Fitting a nanobody to a Phenylobacterium amino acid transporter

This site on a Phenylobacterium amino acid transporter poses a mixed chemical problem. Phenylalanines and a methionine lie near acidic side chains, a basic stretch, and loops containing proline and glycine, so a binder has to cover nonpolar surface while accommodating charges of both signs.

Target sequence: MVKSAINADLAATLDLVAAGCAGLRDDWWVFGGAGMALAGAPGLSPPDVDLIVSERDAAQLIALWNAQLETGGASPLFRSKIFAKADIGPLPVEIMAGFEVREPHGWSPVWPSTRQAVERPGGTLFIPTPAEQAQICRRFGRPKDLARLPALEALI

Starting nanobody: QLQLVESGGGLVQAGGSMRLSCAASRNIADAEMGWHRQAPGKQRELVAKIEVTVPSYADSVKGRFTISRDNTKNTVYLQMNSLKVEDTAVYYCAATYGFSPNPYWGQGTQVTVSS

Structure prediction before any mutation:
Amino acid sequence: MVKSAINADLAATLDLVAAGCAGLRDDWWVFGGAGMALAGAPGLSPPDVDLIVSERDAAQLIALWNAQLETGGASPLFRSKIFAKADIGPLPVEIMAGFEVREPHGWSPVWPSTRQAVERPGGTLFIPTPAEQAQICRRFGRPKDLARLPALEALI
Amino acid sequence: QLQLVESGGGLVQAGGSMRLSCAASRNIADAEMGWHRQAPGKQRELVAKIEVTVPSYADSVKGRFTISRDNTKNTVYLQMNSLKVEDTAVYYCAATYGFSPNPYWGQGTQVTVSS
């Protein structure tokens, strides 16, 4: 009875993402809440779809989707060399290249070392393994990241 | 597009109370929600924020203001008690999703505290 975290809006957005990303040249991932939902974590209602991509693939997606670059924002915890938002489906899609997290010794890249395929009607999506997603949640350390650990660890 | 609409502002006497509301056009369960304020001639400052169920507050409002959220109504609230003249400002609702460096902002609601 309990459906996975892939509701209709997320499903529609992910299928468009899969189609648009099919021609990318480098590894890429669906990340964040959507990536956890694709891994099978229950009880999520992600408000967006986050993508980790290379810089050249970010440029390709920005052109394809007429995405809006964001500049001038400030976050104490995260930064990206390229951050853009696209309105291609029911949920906004966030494109991140050069994505980094603030750690005690400075800014560190967030570029997953694992990659698993998830097939959908719109094409293939890629996510980090549940174990790596949990490891990344520990690195981020926000209340919502830590709250997601039990569900991710159950999938390991 | 996410829209944030603040309401509940107005004129109140010092020592009084007021509750601000911020209605969101989309699901806010995974967003960090916050209230900021901007007094005349000052920079916008964070007043309160809430991520999941964990609130935090600026020192100037601790013990007087309470942030809360009702995810079923996609609404965040700021309960303001023991109001002071220096609380006079435009209050803005903010929502931060994912890893974006920029929050979504509402248009603001004026709070005026008279002595």

All structures and binding changes here are computational predictions, not measurements. Numbering runs sequentially along each chain, without an antibody scheme.

At the start, the nanobody's CDR1 reaches target P47 and R148, CDR2 rests on target P143 and K144, and CDR3 meets the phenylalanine cluster. Each round modifies the template, meaning the best design so far, and is compared with it. Replacements are always in the binder.

1. The first replacement is E to D at position 51 in CDR2, where the glutamate lies against target P143 and K144. Predicted affinity increases, and D51 enters the template. The aspartate keeps both contacts and adds a salt bridge to K144 and a hydrogen bond to its backbone. Since the charge is unchanged, the shorter side chain probably places the carboxylate better.

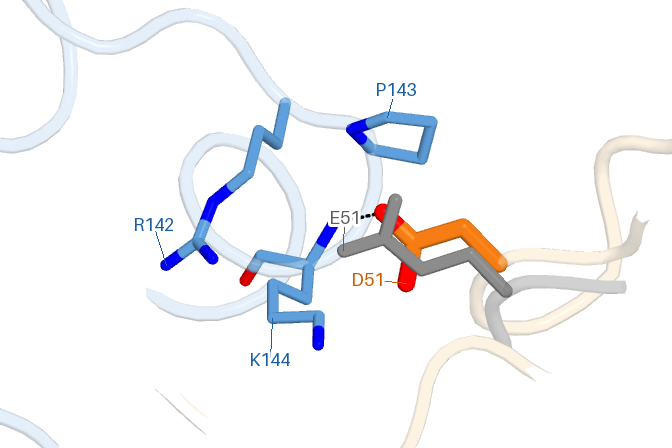
E to D at position 51, with the old side chain in gray, the new one in orange, and target R142, P143 and K144 in blue. Each close-up shows one of several predicted models, with close polar atoms joined by dashes; the text goes by what most predictions agree on, which may be fewer bonds.

2. Next comes F to Y at position 99 in CDR3, whose ring sits in a pocket formed by target F31, G32, D50, F78, M96, F140 and the target's own F99. The variant scores level with the template, which stays as it is. Tyrosine touches the same residues, suggesting that the pocket accepts the hydroxyl but gains nothing from it.

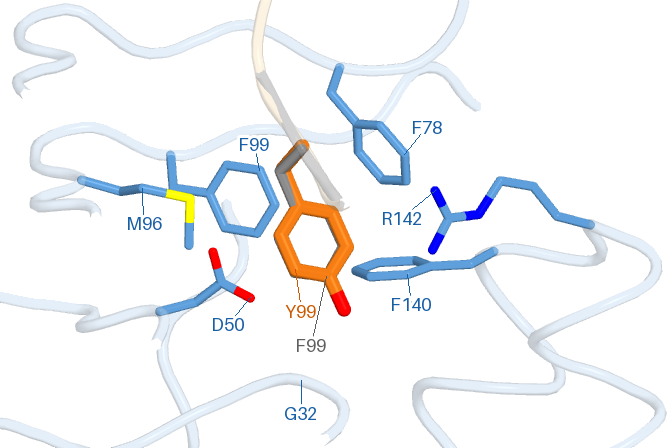
F to Y at position 99, among target D50, F78, M96, F99 and F140.

3. This round pairs D to E at position 30 in CDR1 with P to G at position 101 in CDR3. Binder D30 touches target P47, forms a salt bridge with R148 and hydrogen bonds through its backbone to K144. Binder P101 rests on target G73 and F83, with a backbone hydrogen bond to A74. The pair outperforms the template in silico, and both are kept. E30 retains the aspartate's contacts, G101 trades the proline's for a backbone hydrogen bond with target G73, and binder N102 gains a hydrogen bond to the backbone of target T71. A longer acid or a more flexible CDR3 could be responsible.

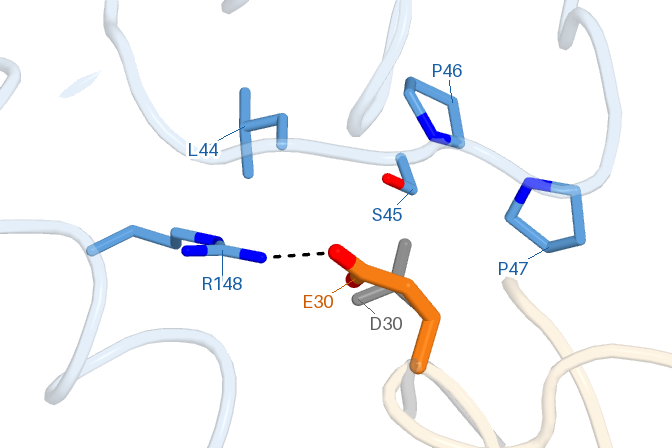
D to E at position 30, beside target S45, P47 and R148.

4. Four replacements arrive together: A to Y at position 31 in CDR1, T to D at position 53 in CDR2, and T to H at position 96 and P to K at position 103 in CDR3. Binder A31 and T96 graze target K144, while the other two have no lasting contact. Predicted binding is stronger, so all four carry forward. Only Y31 makes a steady contact, against target P47. Binder E30 now touches target S45 and hydrogen bonds to its backbone, and binder Y97 reaches target D48, although binder E30, S100 and N102 each lose a hydrogen bond. Aromatic rings pair well with proline, which makes Y31 a plausible contributor, but its effect is not isolated.

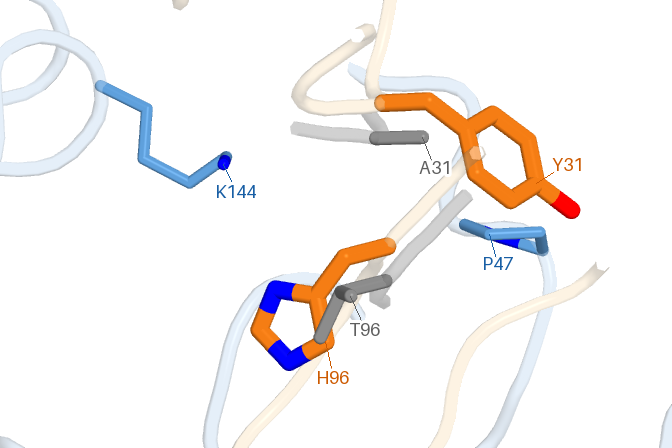
A to Y at position 31 and T to H at position 96, with target P47 and K144.

5. Here D to Y at position 51 accompanies S to Q at position 100. Binder D51 holds target K144 by a salt bridge and a hydrogen bond, and S100 in CDR3 lies against target G73 and F83. The variant scores far below the template and is dropped. Its modelled placement is too uncertain to read contacts from. Losing the acid beside the lysine is a reasonable suspect, as is added bulk at either position.

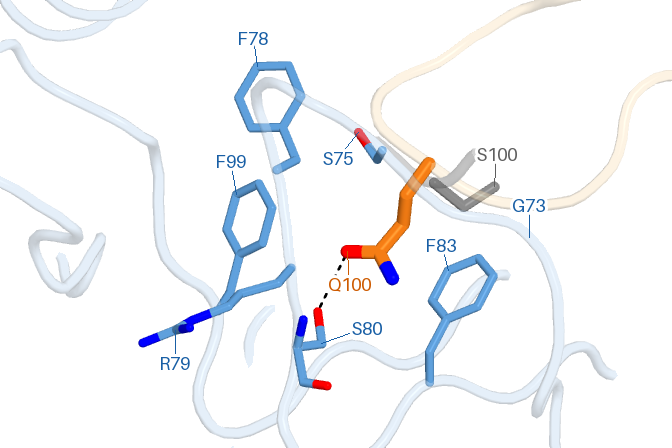
S to Q at position 100, near target G73, S75, F78 and F83.

6. CDR1 receives R to T at position 26 and E to H at position 30. Binder R26 only brushes target L91, whereas E30 engages target S45, P47 and R148. Predicted affinity decreases, and neither is kept. T26 has no stable partner, and H30 holds on to S45 but loses P47 and the salt bridge with R148. A mostly neutral histidine is a poor substitute for an acid facing arginine, which may explain the decline.

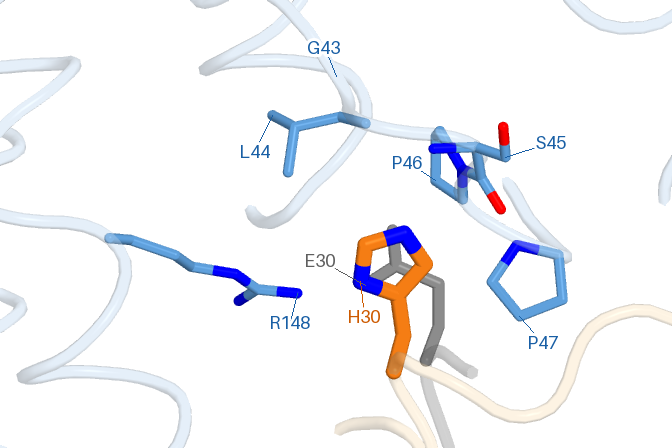
E to H at position 30, with target S45, P46, P47 and R148.

7. The replacements are Y to F at position 31, which rests on target P47, and D to I at position 51, which contacts target P143 and K144. Predicted binding is much weaker, so the template stands. Binder F31 still meets P47, but I51 touches only P143, and binder V54 loses its contact with that proline. The likelier cause is isoleucine, whose side chain offers the lysine neither charge nor hydrogen bonding.

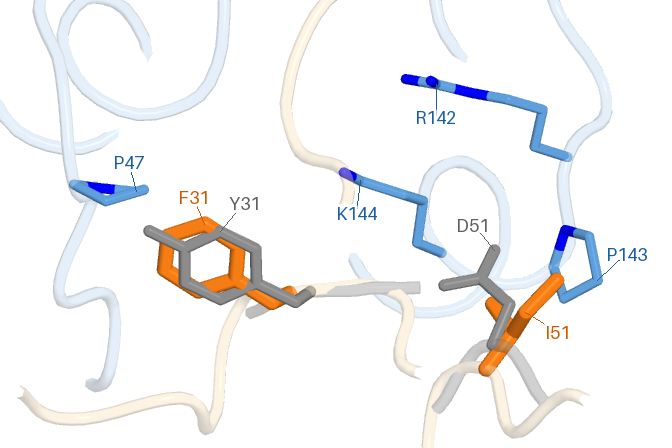
D to I at position 51 and Y to F at position 31, with target P47, P143 and K144.

8. This round combines E to M at position 32, V to I at position 52, F to Y at position 99 and S to G at position 100. Binder E32 in CDR1 skims target K144, V52 in CDR2 leans on it, binder F99 fills the pocket, and S100 meets target G73 and F83. The combination underperforms in silico and is set aside. I52 and Y99 preserve their predecessors' contacts, M32 has no steady one, and G100 only grazes target S75 and F83. Binder D51 loses its salt bridge, while E30 gives up target P47 and regains a backbone hydrogen bond to K144. Tyrosine alone is neutral in round 2, so suspicion falls on the others, perhaps through less negative charge near the lysine or looser packing at position 100.

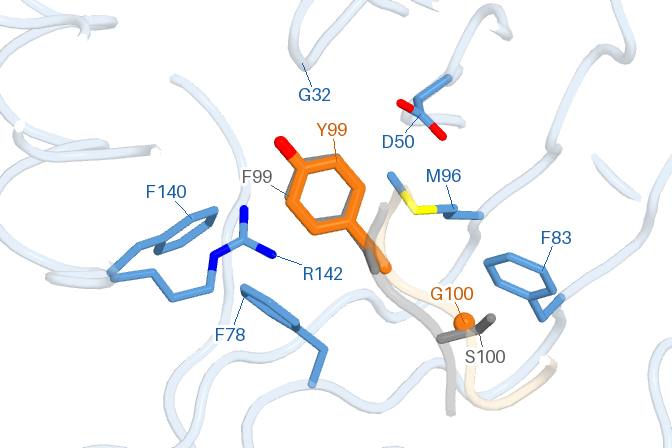
F to Y at position 99 and S to G at position 100, among target F78, F83, M96 and F140.

9. CDR2 takes D to N at position 51 and V to S at position 52, both against target K144. CDR3 takes F to W at position 99, in the pocket, and S to D at position 100, against target G73 and F83. Predicted affinity decreases sharply, and none is retained. No reliable binding geometry emerges, so contacts cannot explain the result. Neutralizing the lysine's partner or crowding the pocket could each contribute.

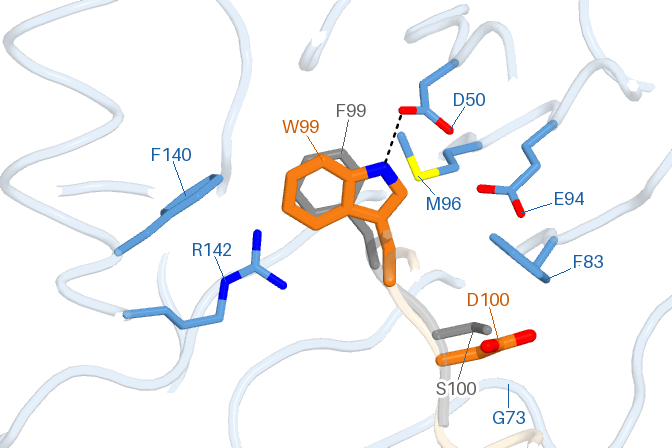
F to W at position 99 and S to D at position 100, with target D50, F83, E94, M96 and F140.

10. Next are D to T at position 53, which has no regular target contact, and N to H at position 102, whose asparagine hydrogen bonds from CDR3 to target E70. Predicted binding is essentially unchanged, and the template remains. T53 also finds no partner, and H102 makes only glancing contact with E70. Neither the charge at position 53 nor that hydrogen bond appears essential.

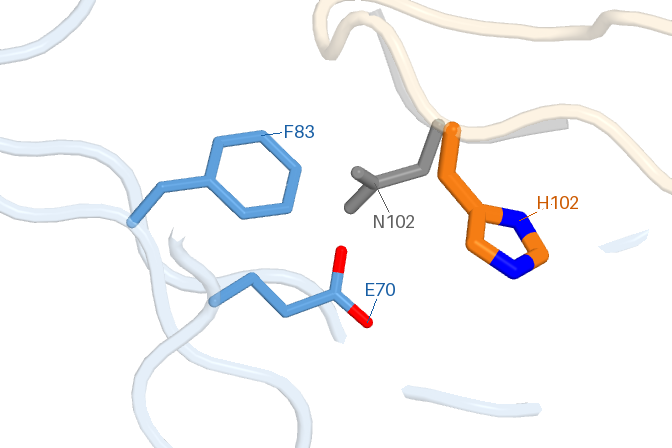
N to H at position 102, beside target E70 and F83.

11. In CDR3, G to Q at position 101 comes with Y to E at position 104. In the current template, G101 lightly touches target G73, A74 and S75, and Y104 brushes target K85. This variant scores below the template and is discarded. Q101 lies against G73 and hydrogen bonds through its backbone to target E70, which binder S100 and N102 also engage in new ways. However, E104 has no steady contact and binder E30 loses target P47. The added contacts do not explain the outcome, though the loop may benefit from glycine's flexibility.

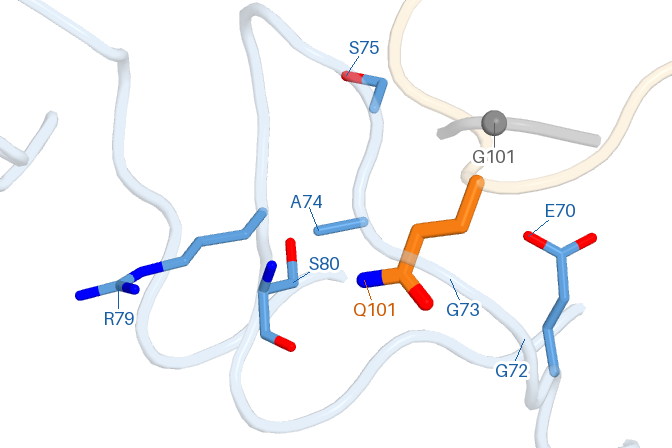
G to Q at position 101, near target E70, G73, A74 and S75.

12. F to Y at position 99 returns on its own, with the phenylalanine occupying the same pocket in the updated template. The two perform about equally in silico, and phenylalanine stays. Tyrosine reproduces the pocket contacts, and binder E30 picks up a backbone hydrogen bond to target K144. The shared aromatic ring seems to be what matters.

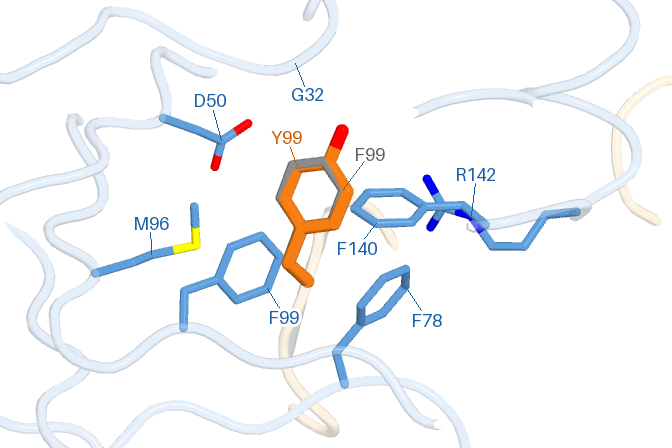
F to Y at position 99, surrounded by target G32, D50, F78, M96 and F140.

13. This round makes G to Q at position 98 and F to M at position 99. The backbone of binder G98 hydrogen bonds to target R142, right beside the pocket-filling ring. The variant underperforms by a wide margin in silico and is not kept. Q98 loses the R142 bond and instead touches and hydrogen bonds to target E94. M99 keeps the pocket's hydrophobic residues but misses target G32 and D50. A side chain at position 98 may distort the loop, and flexible methionine may fill the pocket less well, but the effects cannot be separated.

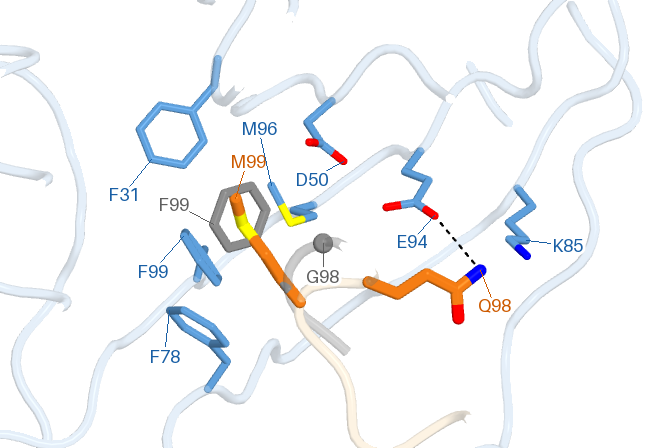
F to M at position 99 and G to Q at position 98, with target F31, D50, F78, E94 and M96.

14. Y to W at position 31 is paired with V to A at position 54 in CDR2. The old side chains rest on target P47 and P143, respectively. Predicted binding is weaker, leaving the template in place. Both new residues still reach their prolines, and binder R26 now touches P47 too. Binder E30 loses target S45 and P47 while regaining its backbone bond to K144. The larger indole may displace E30, or alanine may cover P143 less fully.

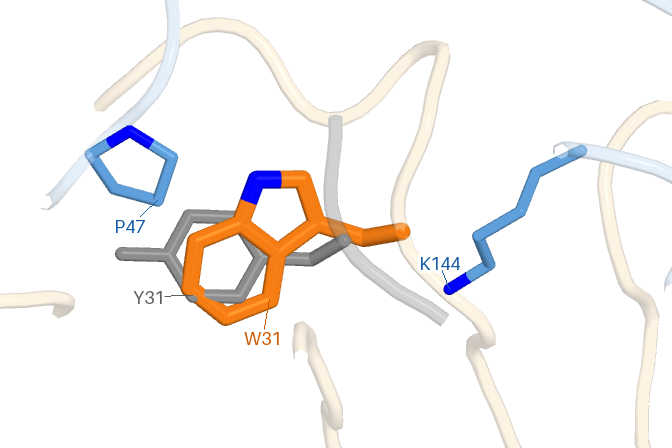
Y to W at position 31, with target P47 and K144.

15. The replacement is Y to G at position 97 in CDR3, where tyrosine lies along target P46, P47 and D48 and hydrogen bonds to R148. Predicted affinity decreases, so tyrosine is retained. Glycine makes no steady contact, and a new hydrogen bond from binder S100 to target E70 does not compensate. As this is a single replacement, it suggests that the tyrosine's packing and hydrogen bonding support the interface.

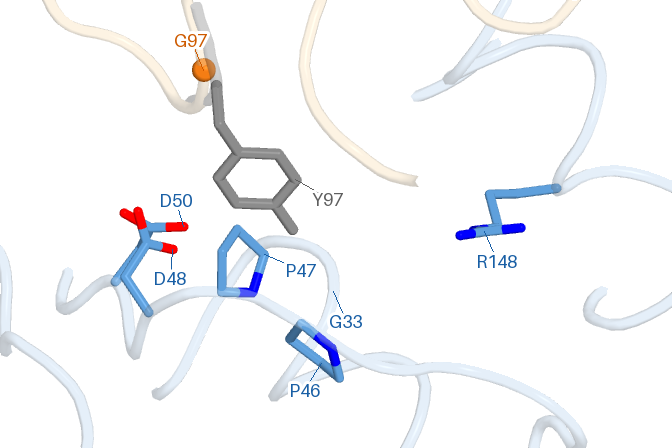
Y to G at position 97, beside target P46, P47, D48 and R148.

The best design overall is the template from round 4, which scores far above the starting nanobody and has a confidently predicted interface. Its new residues are E30, Y31, D51, D53, H96, G101 and K103.

Final nanobody: QLQLVESGGGLVQAGGSMRLSCAASRNIAEYEMGWHRQAPGKQRELVAKIDVDVPSYADSVKGRFTISRDNTKNTVYLQMNSLKVEDTAVYYCAAHYGFSGNKYWGQGTQVTVSS

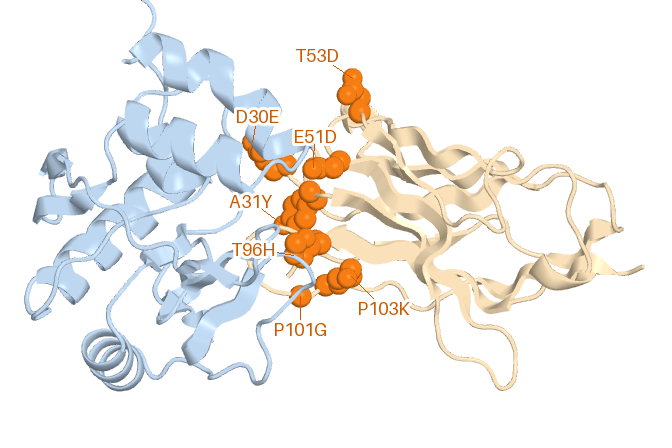
The whole final complex, with the target in pale blue, the binder in pale orange, and side chains that differ from the start as orange spheres.

For this target, the predictions favor a binder that sets acids against the basic stretch and rings against the nonpolar surfaces. The clearest preferences are a short acid at position 51 for target K144 and tyrosine at position 97 along target P46 to D48, with phenylalanine or tyrosine serving equally in the pocket at position 99. Evidence from combined replacements also favors an acid at 30 for target R148, tyrosine at 31 on target P47, valines at 52 and 54, serine at 100, and glycines at 98 and 101. Positions 53 and 102 look more tolerant. The predictions argue against stripping the side chain from 97 and, less directly, against removing the acids at 30 and 51 or adding bulk on either side of the ring at 99.